# Side-chain replacements in a minibinder for a PTS IIB subunit

The target is the PTS glucose/sucrose transporter subunit IIB.

Target sequence: MNPRQPPAPHRPTVEEHPSTAQDGARQSRRRAETEGENQMASKAEKIVAGLGGIDNIEEVEGCITRLRTEVKDASLVDEAALKAAGAHGVVKMGTAIQVVIGTDADPIAADIEDMM

Starting minibinder: PSKKEKLRLLKAIYIKAKSLAETLPAEKYEAIVNSFLEDIKALELSDEEYNGIKNFMYASLKVSLSLGSPREQRLDFVEMLKDSYDLVKRAILQ

Predicted structure:
Amino acid sequence: MNPRQPPAPHRPTVEEHPSTAQDGARQSRRRAETEGENQMASKAEKIVAGLGGIDNIEEVEGCITRLRTEVKDASLVDEAALKAAGAHGVVKMGTAIQVVIGTDADPIAADIEDMM
Amino acid sequence: PSKKEKLRLLKAIYIKAKSLAETLPAEKYEAIVNSFLEDIKALELSDEEYNGIKNFMYASLKVSLSLGSPREQRLDFVEMLKDSYDLVKRAILQ
């Protein structure tokens, strides 16, 4: 008696025959200009925008699942934008703003620190 | 109670809450918050300070429980308890 699934060898339809920017010139200009379209903004960049822009951020620290931030003007913080950027929620205490994003909090905090 | 006695009580309150958070399932996290908030009443915080901490803890609990795994929920909740301890400590020391 074999109650196992028949393991069809999954065939990745992502055979990667689409040229992955194999032209060196296109690759060298690849991602610099994607910042002109919002859909290519990084998660860190979207979170910075939701915090009111890089100039509004005084401090940022990753803590496993939360970004702990200090901002200059809490009225510039856009909670809906932060949720659209992938935050599970936002906790505000005056100008101390915590953004709960899950286990990518530390890499995102590092990316934000590089923008400061 | 003196500031020294309040800080001693706060540490005991925090150690209890953290121990419970590390061993109980997420269904019990609200009860841990409620117990923490009841226990800190003995520390004689102002109404504004107490309500600020209460609002932070409940808002944080809601977000902790929205995370996608029990491991993430526990990590976030334990860090939230540490932040709550720091808020109460700051209120005592000012």
């Amino acid at each position: 008696m074999n109650p196992r699934q028949p393991p069809a060898p999954h065939r990745p339809t992502v055979e990667e025959h689409p040229s992955t920017a194999q032209d060196g010139a296109r690759q060298s200009r690849r991602r610099a200009e994607t910042e002109g379209e919002n859909q290519m903004a990084s998660k860190a960049e979207k979170i910075v925008a939701g915090l009111g822009g890089i100039d509004n951020i005084e401090e940022v620290e990753g803590c496993i699942t939360r970004l702990r931030t200090e901002v200059k003007d809490a009225s510039l913080v856009d909670e809906a934008a932060l949720k659209a950027a992938g935050a599970h929620g936002v906790v505000k205490m005056g100008t101390a703003i915590q953004v709960v994003i899950g286990t990518d909090a530390d890499p995102i905090a590092a990316d934000i620190e590089d923008m400061m | 109670p003196s500031k020294k006695e309040k800080l001693r009580l706060l540490k005991a309150i925090y150690i209890k809450a953290k121990s419970l958070a590390e061993t109980l399932p997420a269904e019990k996290y609200e009860a841990i918050v409620n117990s923490f908030l009841e226990d800190i009443k003995a520390l004689e915080l102002s109404d504004e300070e107490y309500n600020g901490i209460k609002n932070f803890m409940y808002a944080s609990l809601k977000v902790s429980l929205s995370l996608g795994s029990p491991r993430e929920q526990r990590l976030d909740f334990v860090e939230m308890l540490k932040d709550s301890y720091d808020l109460v400590k700051r209120a005592i020391l000012q």

Every structure and effect here is a computed prediction, unconfirmed by experiment.

## Helix 3 and the target's R66 and H88

The first variant changes the binder's K to E at position 4 and S to N at position 60, and is computed to be strongly unfavorable. Binder K4, in helix 1, has no lasting contact with the target, while S60, in helix 3, hydrogen-bonds to target R66. The variant cannot be placed reliably on the target. Asparagine may fit poorly where a small hydroxyl sat, though the two replacements are not separated.

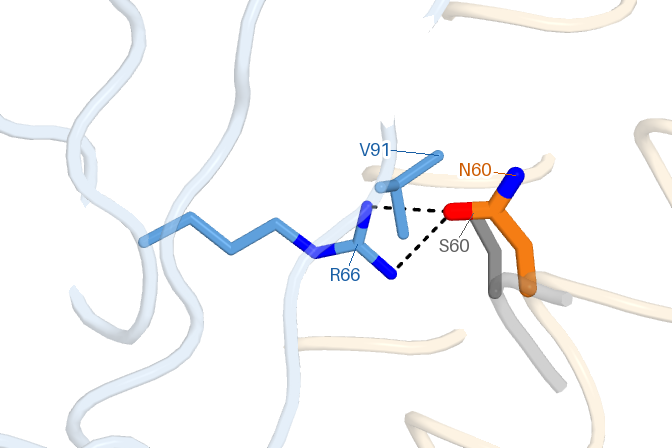
S to N at binder position 60, with the old side chain in gray, the new one in orange and target R66 and V91 in blue. In every panel, a dashed line is a polar contact in that particular model; some don't hold up in repeat predictions, and the text doesn't count them.

Changing D to E at position 47 and S to T at position 66 is computed to be favorable, and this becomes the working design. Both sit in helix 3. Position 47 makes no steady contact either way, and position 66 keeps its backbone hydrogen bond to target H88. The contacts do not explain the gain or show which replacement supplies it.

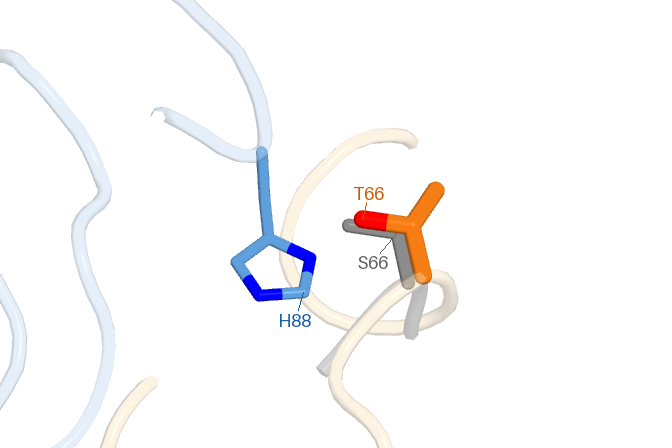
S to T at binder position 66, beside target H88.

With S to N at position 60 and E to L at position 72, the computed effect is strongly unfavorable. Binder S60 bonds to target R66, and E72, in helix 4, rests against target T103 and hydrogen-bonds to its backbone, which a leucine side chain cannot do. Again no dependable complex emerges. The shared asparagine is the likelier culprit, although it has not been tested alone.

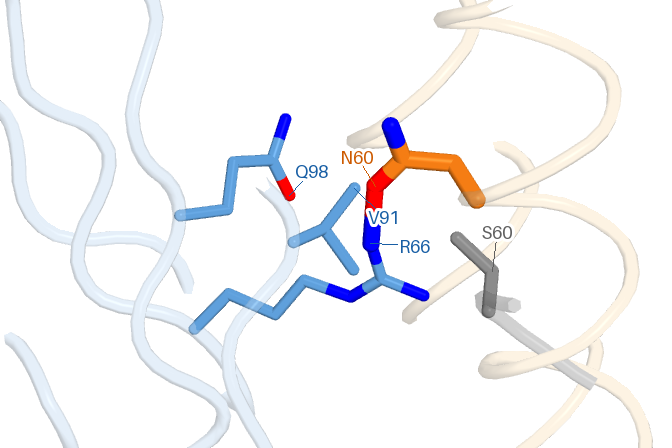
S to N at binder position 60, with target R66, V91 and Q98.

## The far end of helix 4

V to I at position 88 is computed to be strongly favorable and joins the working design. Neither side chain holds a contact with the target, but the binder shifts its position. Binder E49 and I53 now lie against target M93, and binder F56 leaves that methionine and gains target R66. Binder V63 loses target G89, and binder T66 loses its backbone bond to target H88. The extra methylene presumably acts indirectly, perhaps by adjusting how the helices pack together.

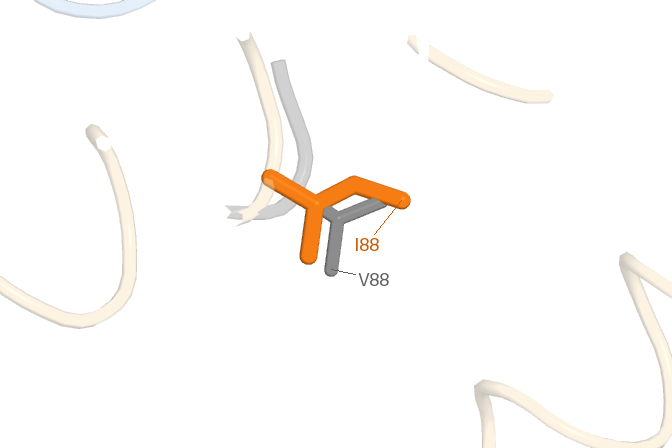
V to I at binder position 88, with the two binders superimposed and no target residue near enough to draw.

The pair R to Y at position 90 and Q to W at position 94 is computed to be unfavorable. Tyrosine keeps the arginine's contact with target A96 but gives up its salt bridge to target E70. At the binder's tip, Q94 only grazes target M93 and G94, and tryptophan finds no stable partner. Binder A91 also loses target M93. The missing charge pair is a plausible cause, though not an isolated one.

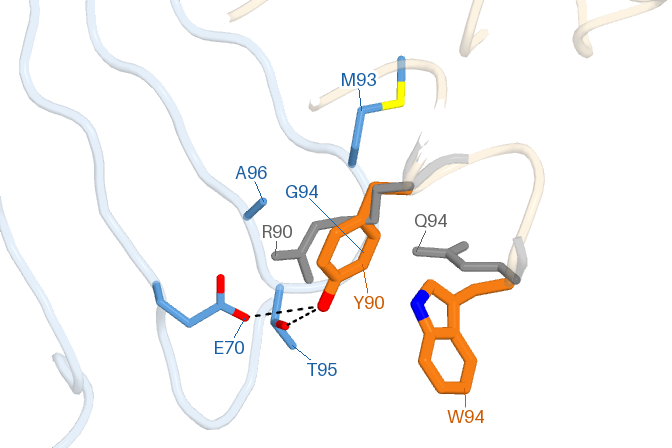
R to Y at binder position 90 and Q to W at position 94, with target E70, M93, G94, T95 and A96.

## Helices 3 and 4 across the target's strands

A variant with A to Y at position 59 and S to E at position 60 is computed to be strongly unfavorable. Binder A59 only brushes target H88, G89 and V100, whereas tyrosine settles against G89. Glutamate trades serine's hydrogen bond to target R66 for a salt bridge, bonds to target T65 and touches target V100. Elsewhere, binder E79 gains a backbone hydrogen bond with target R66, and binder V63 loses target G102. These mostly richer contacts do not explain the result, though the larger side chains may crowd a close-fitting surface.

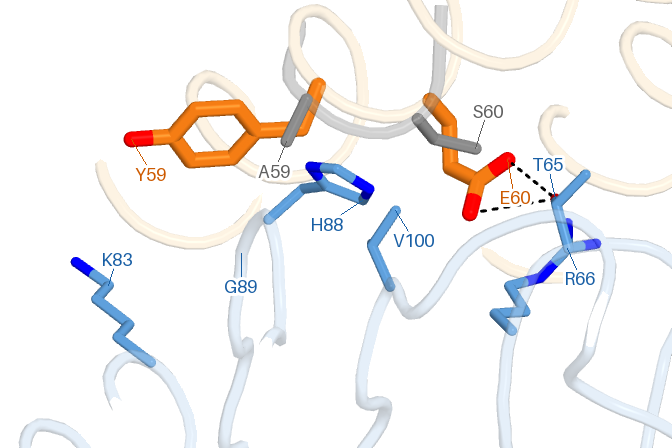
A to Y at binder position 59 and S to E at position 60, with target T65, R66, H88, G89 and V100.

E to D at position 49 is computed to be about neutral, so the working design keeps glutamate. Both acids lean on target M93 from helix 3, suggesting that this contact tolerates a shorter side chain.

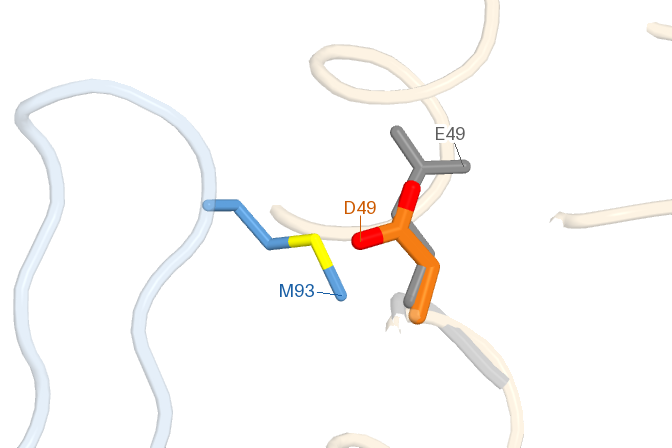
E to D at binder position 49, beside target M93.

For D to N at position 83, the computed outcome is strongly unfavorable. From helix 4, binder D83 forms salt bridges with target R66 and R68 and a hydrogen bond with target Q98. Asparagine keeps only the hydrogen bond. The binder also slips toward its earlier arrangement, with E49 and I53 leaving target M93 and F56 leaving target R66. Since the two side chains are nearly the same size, charge is probably what matters.

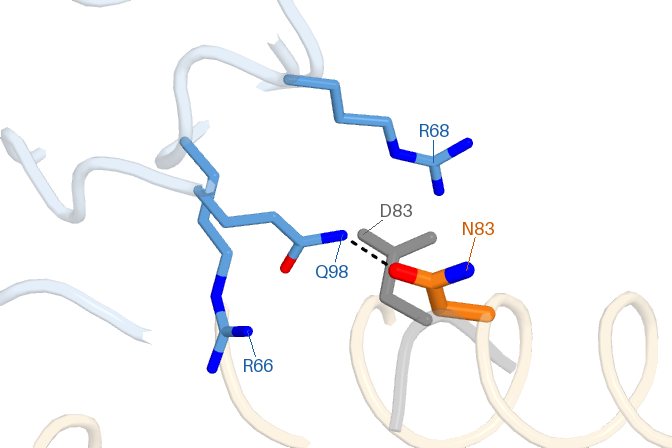
D to N at binder position 83, with target R66, R68 and Q98.

Combining S to N at position 60 with A to V at position 91 is computed to be strongly unfavorable. In the working design, S60 bonds to target R66 and A91 touches target M93, but the variant has no trustworthy placement to compare. Valine may contribute, yet asparagine at 60 has now given this result alongside three different replacements.

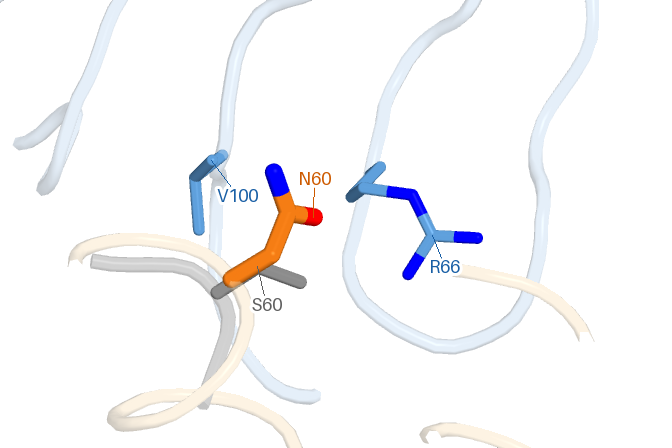
S to N at binder position 60, overlaid on the working design, with target R66 and V100.

L to Q at position 75 makes essentially no computed difference and is not carried forward. This helix 4 leucine barely reaches target I64, and glutamine makes fuller contact without benefit. The position appears peripheral enough to accept a polar side chain.

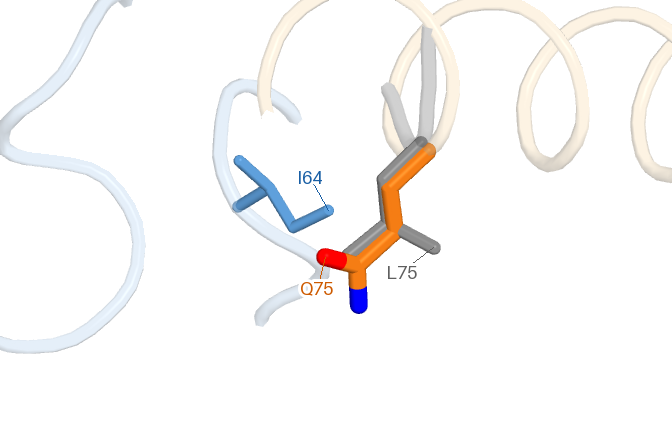
L to Q at binder position 75, beside target I64.

Together, S to Q at position 60 and V to Q at position 63 are computed to be strongly unfavorable. Binder V63 nestles among target T65, H88, V100 and G102, one helical turn from the serine that bonds to target R66. With both glutamines, the binding geometry becomes uncertain. Long polar side chains probably suit this snug stretch poorly, though their separate effects are unknown.

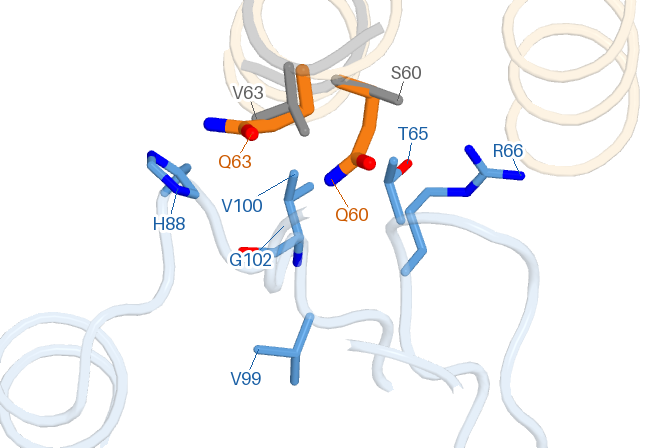
S to Q at binder position 60 and V to Q at position 63, overlaid on the working design, with target T65, R66, H88, V100 and G102.

D to Q at position 83 is computed to be unfavorable. Glutamine still hydrogen-bonds to target Q98 and lies against target R68, but both salt bridges disappear. The binder shifts, again taking E49 and I53 off target M93. Glutamine's longer reach may explain why it costs less than asparagine, but neither amide substitutes for the acid.

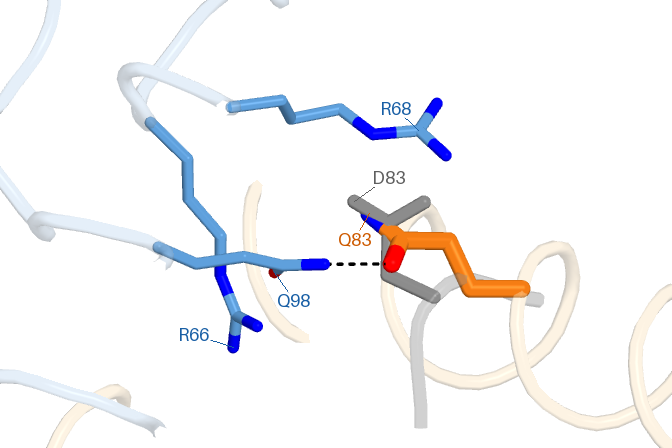
D to Q at binder position 83, with target R66, R68 and Q98.

The computed effect of E to I at position 49 with V to A at position 63 is strongly unfavorable. Isoleucine loses the glutamate's contact with target M93, and alanine retains only target V100 among the valine's partners. As the binder moves, its I53 leaves target M93, and its F56 trades target R66 and V100 for that methionine. Alanine may underfill its site, but either replacement could drive the shift.

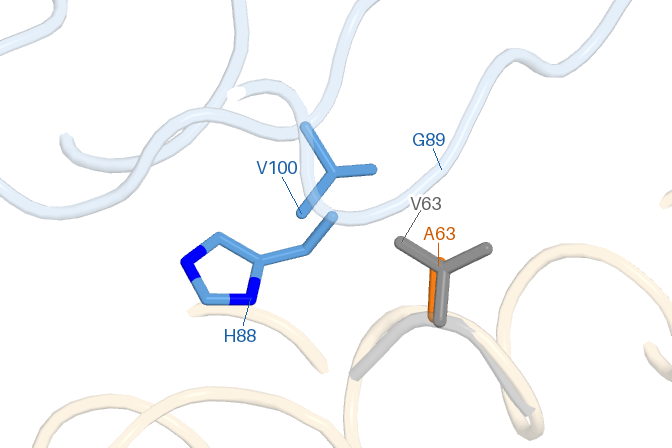
V to A at binder position 63, with the binders superimposed beside target H88, G89 and V100.

## Helix 4 from the target's T65 loop to M93

Replacing F with I at position 56 and D with R at position 76 is computed to be unfavorable. Isoleucine keeps the ring's contacts with target R66, V91, Q98 and V100 and adds target V90. Arginine still touches target I64 and T65, but loses aspartate's hydrogen bond to T65 and salt bridge to target R66. The bridges from binder E79 to target R68 and from binder D83 to target R66 also go, and binder K82 ends up near the like-charged target R68. Poorer charge matching seems the likelier cause, though the isoleucine may share the blame.

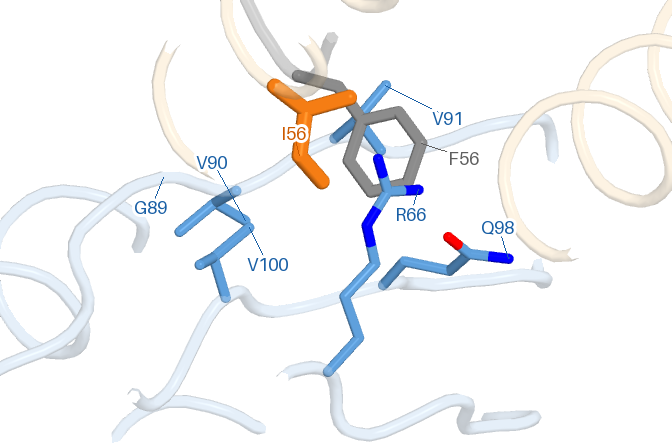
F to I at binder position 56, with target R66, V90, V91, Q98 and V100.

D to Y at position 76 with R to M at position 90 is computed to be strongly unfavorable. Tyrosine still hydrogen-bonds to target T65 and methionine still touches target A96, but the salt bridges to target R66 and E70 are gone. Binder V63 also loses target T65, V100 and G102. Lost charges and disturbed packing could both contribute.

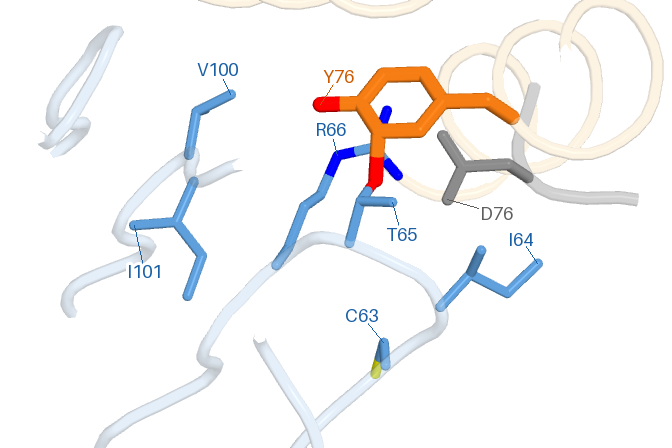
D to Y at binder position 76, with target C63, I64, T65 and R66.

On its own, D to T at position 76 is computed to be strongly unfavorable. Threonine only skims target I64 and R66, without aspartate's salt bridge or its bond to target T65. Binder S60 loses its hydrogen bond to target R66 as well, suggesting that the aspartate helps hold that arginine in place. Charge alone, however, does not explain why the variant carrying arginine here suffers less.

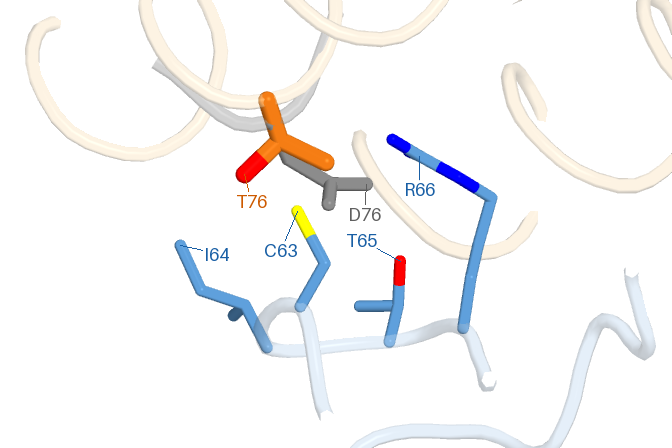
D to T at binder position 76, with target C63, I64, T65 and R66.

A to W at position 91 gives a strongly unfavorable computed result. Both side chains touch target M93, so the contacts offer no explanation. The indole may simply be too bulky for this end of helix 4.

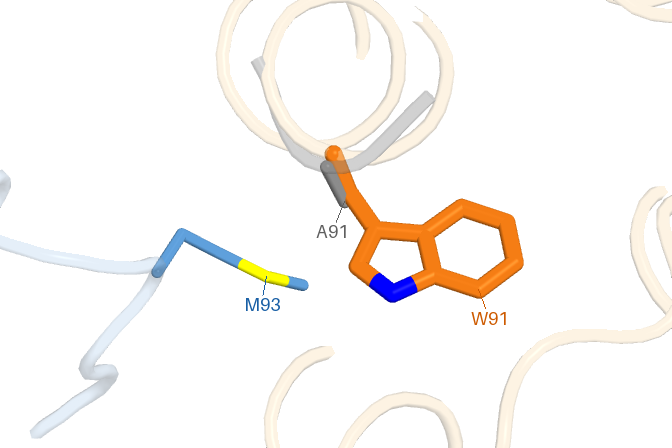
A to W at binder position 91, beside target M93.

## The whole interface

The best design carries D to E at position 47, S to T at position 66 and V to I at position 88. It is computed to be far more favorable than the start, with a confidently predicted interface.

Final sequence: PSKKEKLRLLKAIYIKAKSLAETLPAEKYEAIVNSFLEDIKALELSEEEYNGIKNFMYASLKVSLTLGSPREQRLDFVEMLKDSYDLIKRAILQ

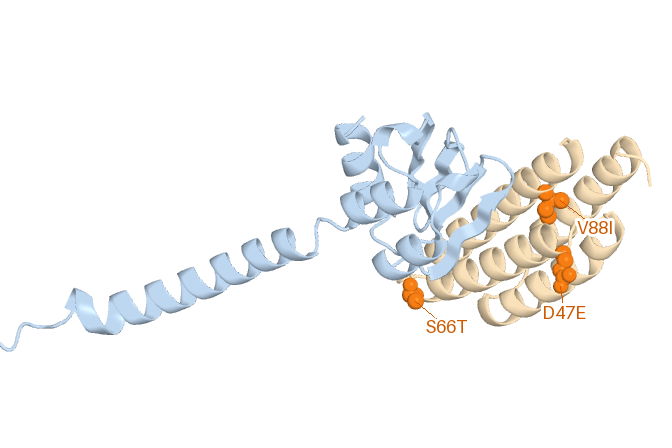
The final complex, with the target in pale blue, the binder in pale orange and side chains that differ from the start as orange spheres.

The predictions favor acids along binder helix 4 facing target R66 and R68. Single replacements support aspartate at positions 76 and 83 most directly, while binder E79 adds a bridge to target R68. Farther along, binder R90 supplies the opposite charge for target E70.

On helix 3, they favor a small serine at 60 for target R66 and a compact valine at 63 near target V100, although that evidence comes from paired replacements. Binder F56 covers the target's strands, and binder E49, I53, L87 and A91 surround target M93. Isoleucine at 88 appears to support this arrangement without contacting the target itself.

For predicted binding, avoid neutralizing the two aspartates, enlarging positions 60 or 91, or giving up the binder's V63 or R90. Aspartate at 49 and glutamine at 75 are tolerated but bring no computed gain.